Scientist: The surface in question spans a helix and the neighbouring strands of the KEOPS complex Pcc1-like subunit from a Candidatus Bathyarchaeota archaeon.

The target sequence is: MGNSKMRAHAVVHLDFPSQKQSKIMLKALRPETRTMSARRSRVYIEGRGKTLIIRFEAEDTSALRASINSFLRWVFLTKTVLKSVDKFQFADK

The starting nanobody is: QVQLVESGGGLVQAGGSLRLSCAASRRLSRSIAVAWFRQAPGKEREFVAKISRVLRETTYGDSVKGRFTISRDNAEYLVYLQMDSLKPEDTAVYYCAAMEYGGWDDEPEEYDYWGQGTQVTVSS

Computed backbone of the complex, before any changes:
């Protein structure tokens, strides 16, 4: 069998205030991991307790950096949107 | 798209052992995790064990800790569940499942591919 093309990797840990928040974040981010996984890179996400563990694999360091930057930008956007929805959902009280 | 086929189920006496195998149609190196679940008649599907490449560890359901061991072969086409000290309450259909891109280990809806199941029956 030939060698793996994925010669670079990184693991990122994202901590959240609660397991509920980390699960909500994982469910929101999971579709994007499938979208961002491509020929030159793969993105995997798994939850444990209050932490999300994200593994990036890429052909080289350039593809790795691009993958990390793109996904973490998405993480920030998603977190901001979810905070906005939570405030709206509590407006009727 | 991966096909998973379980084997190794059967009838065994309490206190005995069985080894289940899950064969994948492609290398499982692309999967974030592979897990075993089980379902007894009239009960909900229960998490049994997981092996995760992201966490580089194994985890177990409380009812099987210390008795069951999950492992995978070097070629990454097979995942095993070694079941020791079997009890009648371990009787169930055992399912293999693979998680491609993300999820929580004890949530069946987080797994993308499933096998058809193999029956394990533990007689008293």
């Amino acid at each position: 069998m030939g060698n793996s093309k994925m010669r670079a990797h990184a693991v990122v840990h994202l901590d959240f205030p609660s397991q509920k928040q980390s699960k909500i974040m994982l469910k929101a981010l999971r579709p994007e991991t499938r979208t961002m996984s491509a020929r030159r890179s793969r993105v995997y996400i798994e939850g444990r307790g209050k932490t999300l563990i994200i593994r990036f694999e890429a052909e080289d360091t350039s593809a790795l950096r691009a993958s990390i930057n793109s996904f973490l930008r998405w993480v920030f956007l998603t977190k901001t949107v979810l905070k906005s929805v939570d405030k709206f959902q509590f407006a009727d009280k | 798209q991966v096909q998973l086929v379980e084997s190794g189920g059967g009838l065994v006496q309490a206190g005995g052992s069985l080894r289940l195998s899950c064969a994948a149609s492609r290398r499982l190196s692309r999967s974030i995790a592979v897990a075993w679940f089980r379902q007894a008649p009239g009960k909900e599907r229960e998490f049994v064990a997981k092996i995760s490449r992201v966490l580089r560890e194994t985890t177990y359901g409380d009812s099987v800790k210390g008795r069951f061991t999950i492992s995978r072969d070097n070629a990454e086409y097979l995942v095993y569940l070694q079941m020791d000290s079997l009890k009648p309450e371990d009787t169930a259909v055992y399912y293999c499942a693979a998680m491609e891109y993300g999820g929580w280990d004890d949530e069946p809806e987080e797994y993308d591919y499933w096998g058809q199941g193999t029956q394990v029956t533990v007689s008293s």

How should I read the comparisons?

Colleague: Structures and binding changes alike come from a model judging predicted interfaces, with nothing measured. Each variant is built on and compared with the template, the best design so far. Numbering is sequential along each chain, without an antibody scheme.

Scientist: What does D105I in CDR3 do?

Colleague: Predicted affinity is far higher, and this becomes the template. The starting nanobody has no reliable placement, whereas I105 rests against target E46. Removing a negative charge beside that glutamate plausibly relieves repulsion.

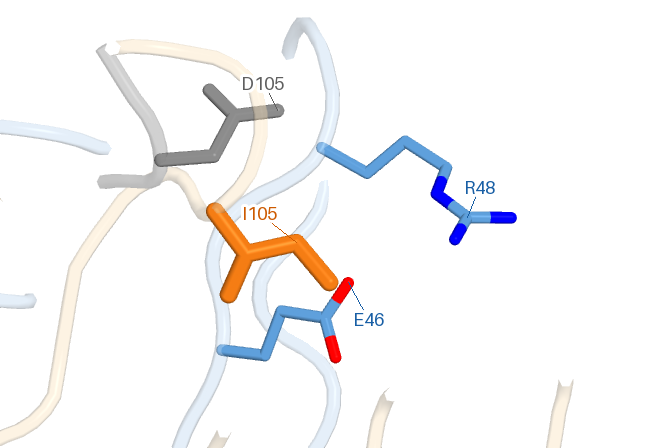
D105I near target E46 and R48, with the old side chain gray, the new one orange and target residues blue. These views use one predicted model apiece and draw its polar contacts as dashes; a bond that most other predictions lack is treated as absent in the text.

Scientist: And S29G/S52D/Y101W, across all three CDRs?

Colleague: It is predicted to bind far worse. Binder position 29 loses a backbone hydrogen bond to target Y44, and 52 trades its hydrogen bond to target E46 for a salt bridge with R55. W101 keeps target R34 but exchanges R30 for R42. The binder shifts, and no single mutation can be blamed.

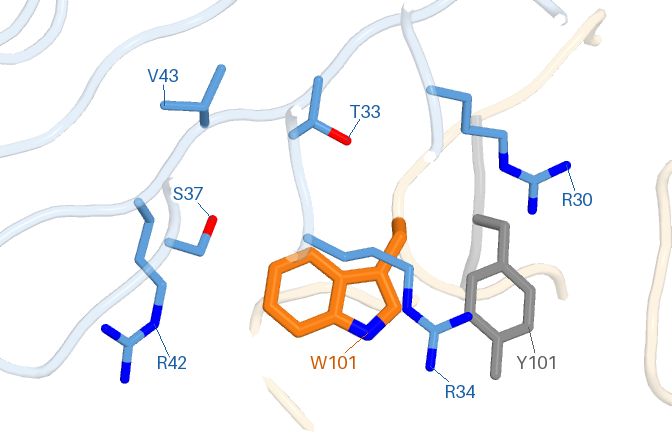
Y101W with target R30, R34 and R42.

Scientist: What about V54N in CDR2?

Colleague: It underperforms badly in silico. Valine lies across target Y44, I45, E46, I53 and R55. In a shifted pose, asparagine packs only against Y44, with a backbone hydrogen bond to R55. This patch seems to prefer a compact nonpolar side chain.

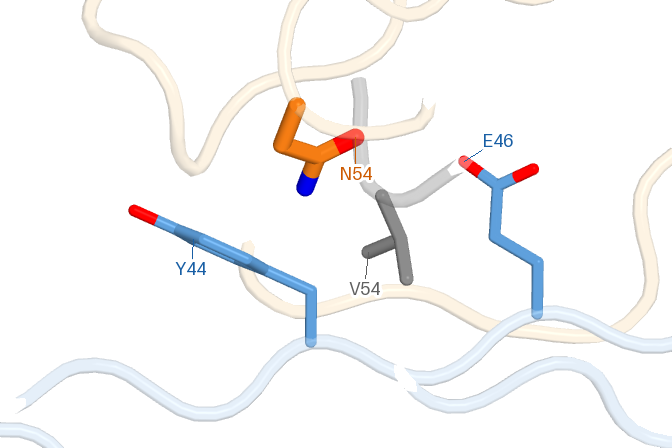
V54N near target Y44 and E46, with the old binder laid onto the new pose.

Scientist: How does S52M/L55D fare in that loop?

Colleague: By the model, it is far less likely to bind. In the template, S52 bonds to target E46 and L55 touches target I53; the variant cannot be placed reliably. Bulk at 52 or charge beside the isoleucine could be responsible.

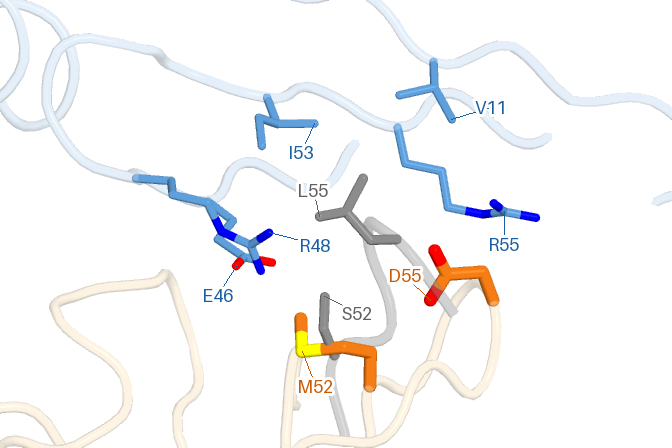
S52M/L55D laid onto the template's pose, near target E46, I53 and R55.

Scientist: What happens with S31T/Y101W/G102I?

Colleague: Predicted affinity is much lower. CDR1 position 31 stays unengaged. In CDR3, W101 leaves target R30 and R34 for T33, S37, R42, Y44 and I45. I102 keeps glycine's backbone bond to target R30 and adds packing along the helix. Binder I32 loses target E46, but the contacts hardly explain so large a drop.

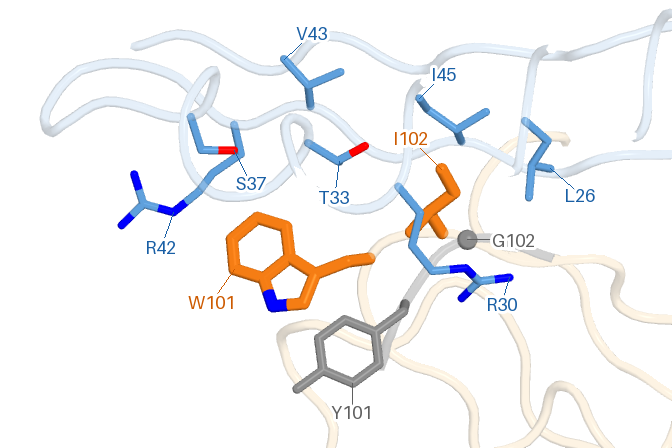
Y101W/G102I with target L26, R30, T33 and I45.

Scientist: And S52Y alone?

Colleague: It is predicted to be very harmful. Serine's hydrogen bond to target E46 gives way to a complex with no dependable arrangement. Tyrosine also has a hydroxyl, so its size is the likely problem.

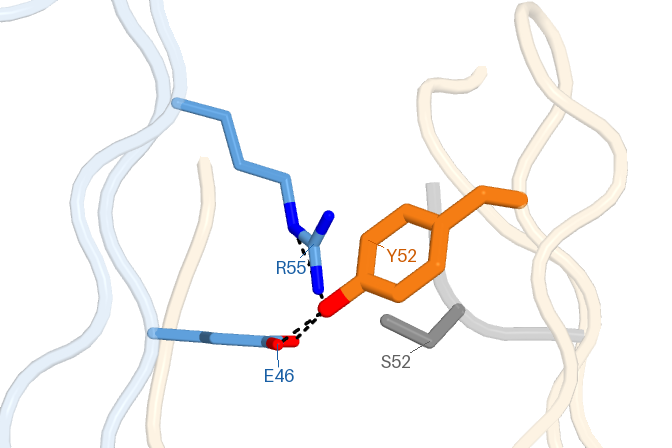
S52Y beside target E46 and R55.

Scientist: What comes of I32V/R53H, in CDR1 and CDR2?

Colleague: It outperforms the template in silico and replaces it. V32 keeps target Y44, though not E46. H53 lies against Y44 as arginine does, and adds a hydrogen bond to target E57. That bond may help, but neither mutation is tested alone.

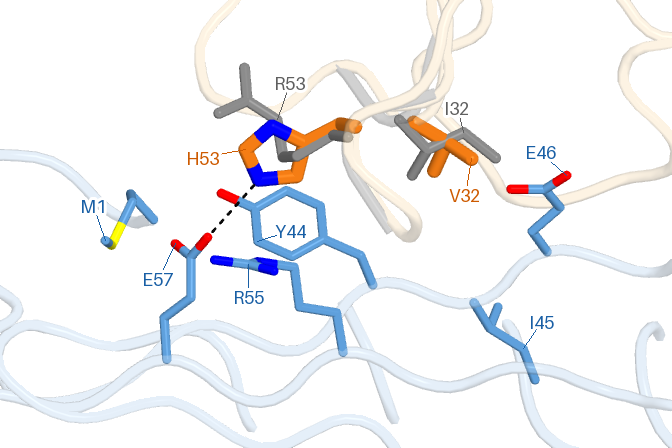
I32V/R53H with target Y44, E46 and E57.

Scientist: How about R27Q/R30G/H53Y?

Colleague: This is predicted to bind worse. Binder position 27 makes no lasting contact either way. Removing binder R30 takes a positive charge away from target R42, but glycine only grazes Y44. Y53 gives up target Y44 and E57 and merely brushes R55, which may outweigh a new bond from binder Y101 to target R34.

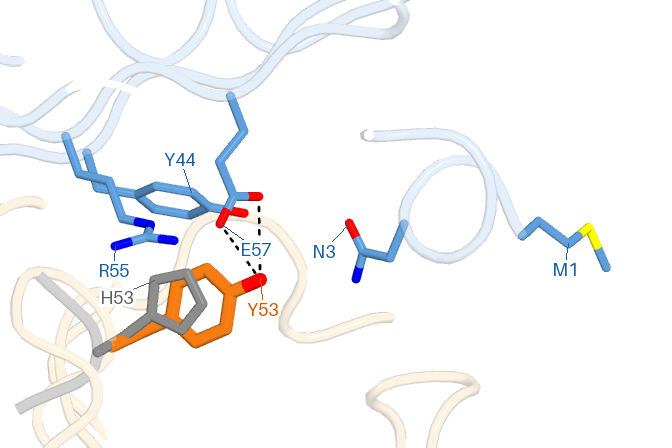
H53Y with target Y44, R55 and E57.

Scientist: What does R56S in CDR2 change?

Colleague: It is predicted to be harmless, with no gain, so the template keeps R56. Arginine forms a salt bridge with target E57 but lies against the like-charged R55, while serine hydrogen-bonds to R55. Lost attraction and lost repulsion may cancel.

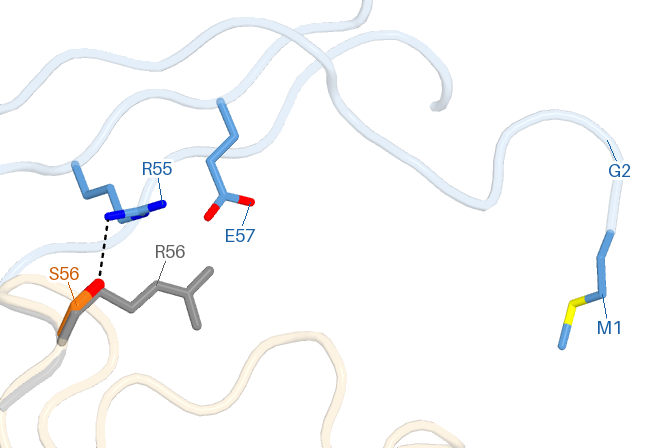
R56S beside target R55 and E57.

Scientist: And Y101D/W104F/D112V, all in CDR3?

Colleague: Predicted affinity is higher, and all three mutations enter the template. D101 stays against target R30 and turns packing with R34 into a salt bridge, a plausible benefit on this basic helix. F104 occupies tryptophan's site among target S22, K23, L26, G47, R48 and L52, while position 112 remains unengaged. Binder V54, I105 and E107 gain hydrogen bonds to target R55, G47 and Q19, respectively. The credit cannot be divided.

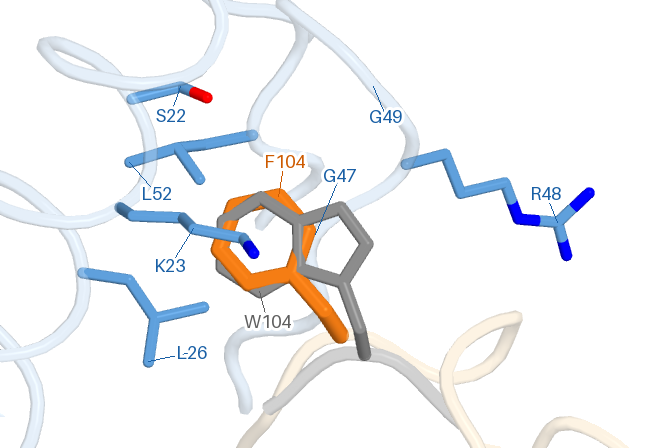
W104F among target S22, K23, L26 and L52.

Scientist: What about R56N/G102Y?

Colleague: It underperforms by a wide margin in silico. N56 loses the salt bridge to target E57 and scarcely reaches R55. Y102 keeps the backbone bond to target R30 and adds contacts including T33 and Y44, while binder V32 loses Y44. Since serine is tolerated at 56, I suspect the bulk at 102.

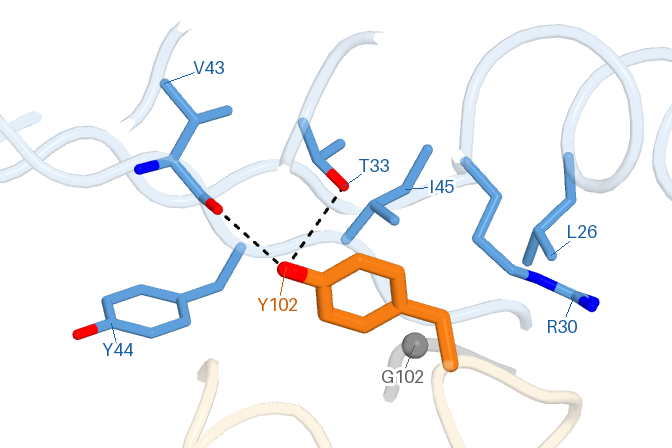
G102Y with target R30, T33, Y44 and I45.

Scientist: How does V54P/G103V compare?

Colleague: The model finds it much less likely to bind. Proline, which lacks a backbone NH, retains only target Y44 and loses valine's backbone bond to R55. V103 preserves the backbone pairing with target G47. The pose moves and binder H53 loses its partners; new salt bridges elsewhere apparently cannot compensate.

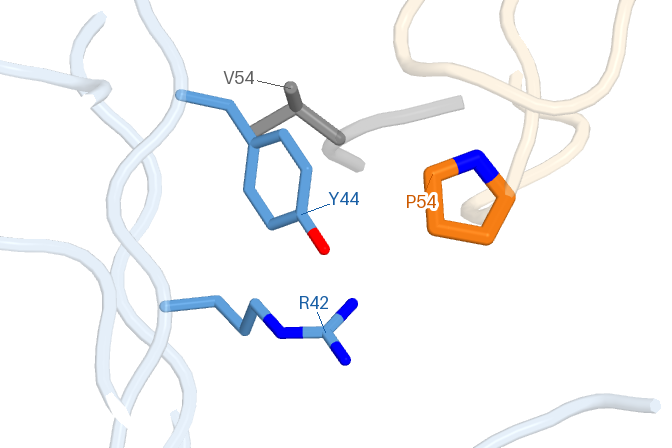
V54P near target R42 and Y44, with the old binder laid onto the new pose.

Scientist: And S29T/R30K/I105D?

Colleague: Predicted affinity is far lower. Position 29 has little contact to lose, but binder R30 in this template bonds to target T33, S37 and V43 and rests on Y44, and lysine does none of that. I105 lies against target E46 and R48 and pairs with the G47 backbone, whereas aspartate only skims G47 and R48. That fits the idea that an acid is unwelcome here.

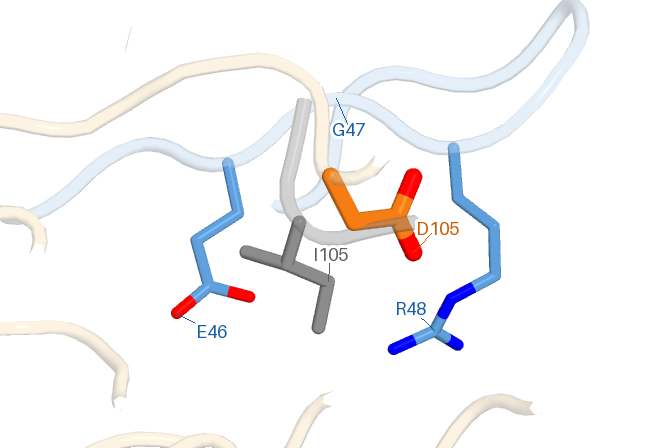
I105D beside target E46, G47 and R48.

Scientist: What does I105L/E107W do in CDR3?

Colleague: The pair is predicted to be very harmful, leaving no trustworthy pose. Tryptophan cannot reproduce E107's salt bridge to target K23, and may also forfeit its bond to Q19. Leucine may fit target E46 and R48 differently from isoleucine. Either could matter.

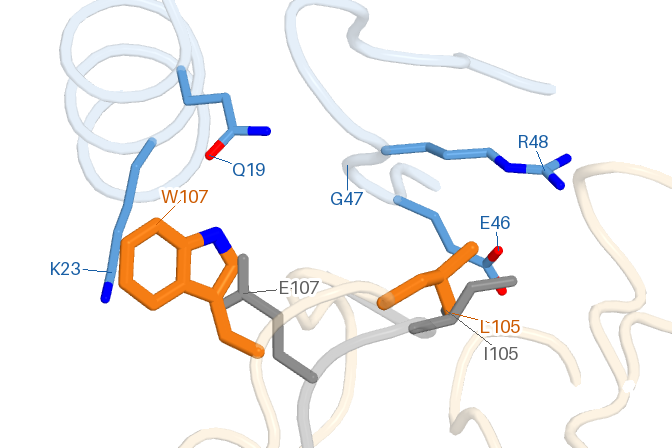
I105L/E107W with target Q19, K23, E46 and R48.

Scientist: And R30F/V32N in CDR1?

Colleague: It is predicted to bind much worse. Neither new residue holds on to the target. Phenylalanine cannot supply arginine's hydrogen bonds, and polar asparagine abandons valine's packing against target Y44 and E46. Binder V54 also loses target R55.

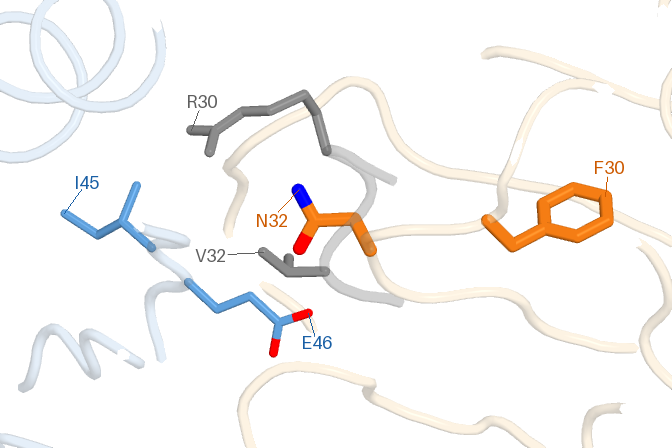
R30F/V32N with target I45 and E46, the old binder laid onto the new pose.

Scientist: How about S29A/D101N/F104Y?

Colleague: It underperforms in silico. A29 loses a glancing contact with target Y44. N101 gives up the salt bridge to target R34 and bonds to the V43 and I45 backbones. Y104 stays in phenylalanine's site, adding hydrogen bonds to target S22, K23 and G49. The lost charge pair, or binder V54's lost bond to target R55, may outweigh these additions.

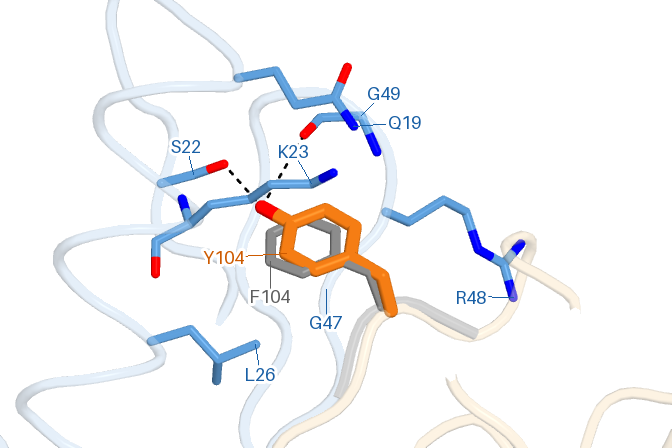
F104Y among target S22, K23, L26 and G49.

Scientist: What happens with S52K/V54Y/F104G?

Colleague: By the model, binding is far less likely, and no convincing placement emerges. Larger residues replace S52 and V54 beside target E46, while glycine removes the ring lying against target L26 and L52. Crowding and an emptied site are both plausible causes.

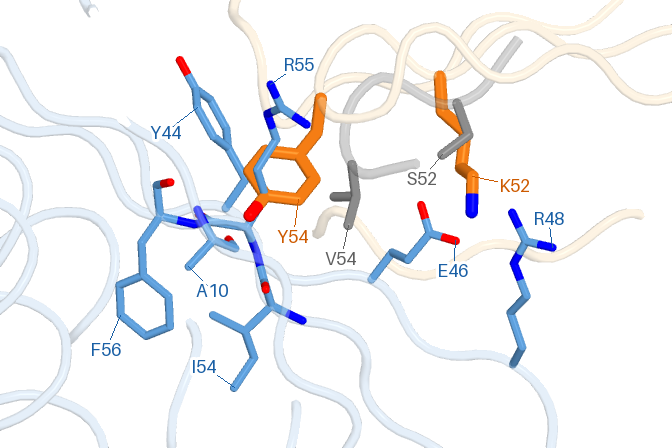
S52K/V54Y laid onto the template's pose, near target Y44, E46 and R55.

Scientist: Which design is best overall?

Colleague: The one carrying I32V/R53H/Y101D/W104F/D105I/D112V. It is predicted to bind far better than the start, with a confidently modelled interface.

Its sequence is: QVQLVESGGGLVQAGGSLRLSCAASRRLSRSVAVAWFRQAPGKEREFVAKISHVLRETTYGDSVKGRFTISRDNAEYLVYLQMDSLKPEDTAVYYCAAMEDGGFIDEPEEYVYWGQGTQVTVSS

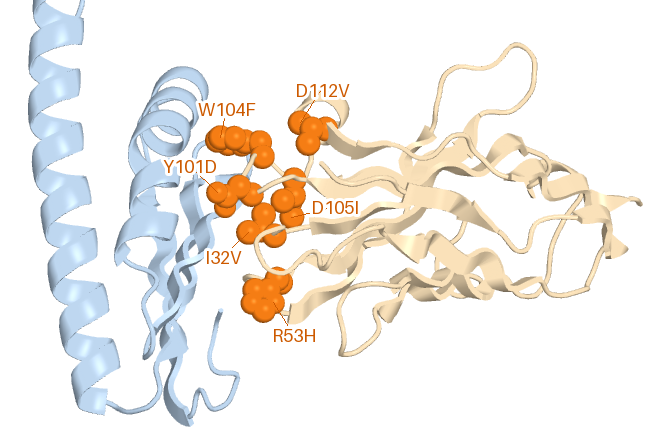
The whole final complex, target pale blue and binder pale orange, with side chains that differ from the start as orange spheres.

Scientist: So what does this target want from a binder?

Colleague: The predictions favor a CDR3 that pairs its backbone with target G47 through binder 103 and 105. Isoleucine at 105, beside target E46, is the only gain traced to a single mutation. They also favor phenylalanine at 104, between helix and strand, and acids at 101 and 107 facing target R34 and K23.

Over the strands, they favor a small hydrogen-bonding serine at binder 52 and nonpolar valine at 54, both supported by single mutations. Evidence from combined mutations points to binder V32 and H53 against target Y44, arginine at 30 for hydrogen bonds, and glycine at 102. Position 56 tolerates serine.

They disfavor bulk at 52 and probably 102, asparagine at 54, and aspartate at 105. Extra contacts alone are a poor guide, since several variants add them while losing others, and their predicted affinity is lower.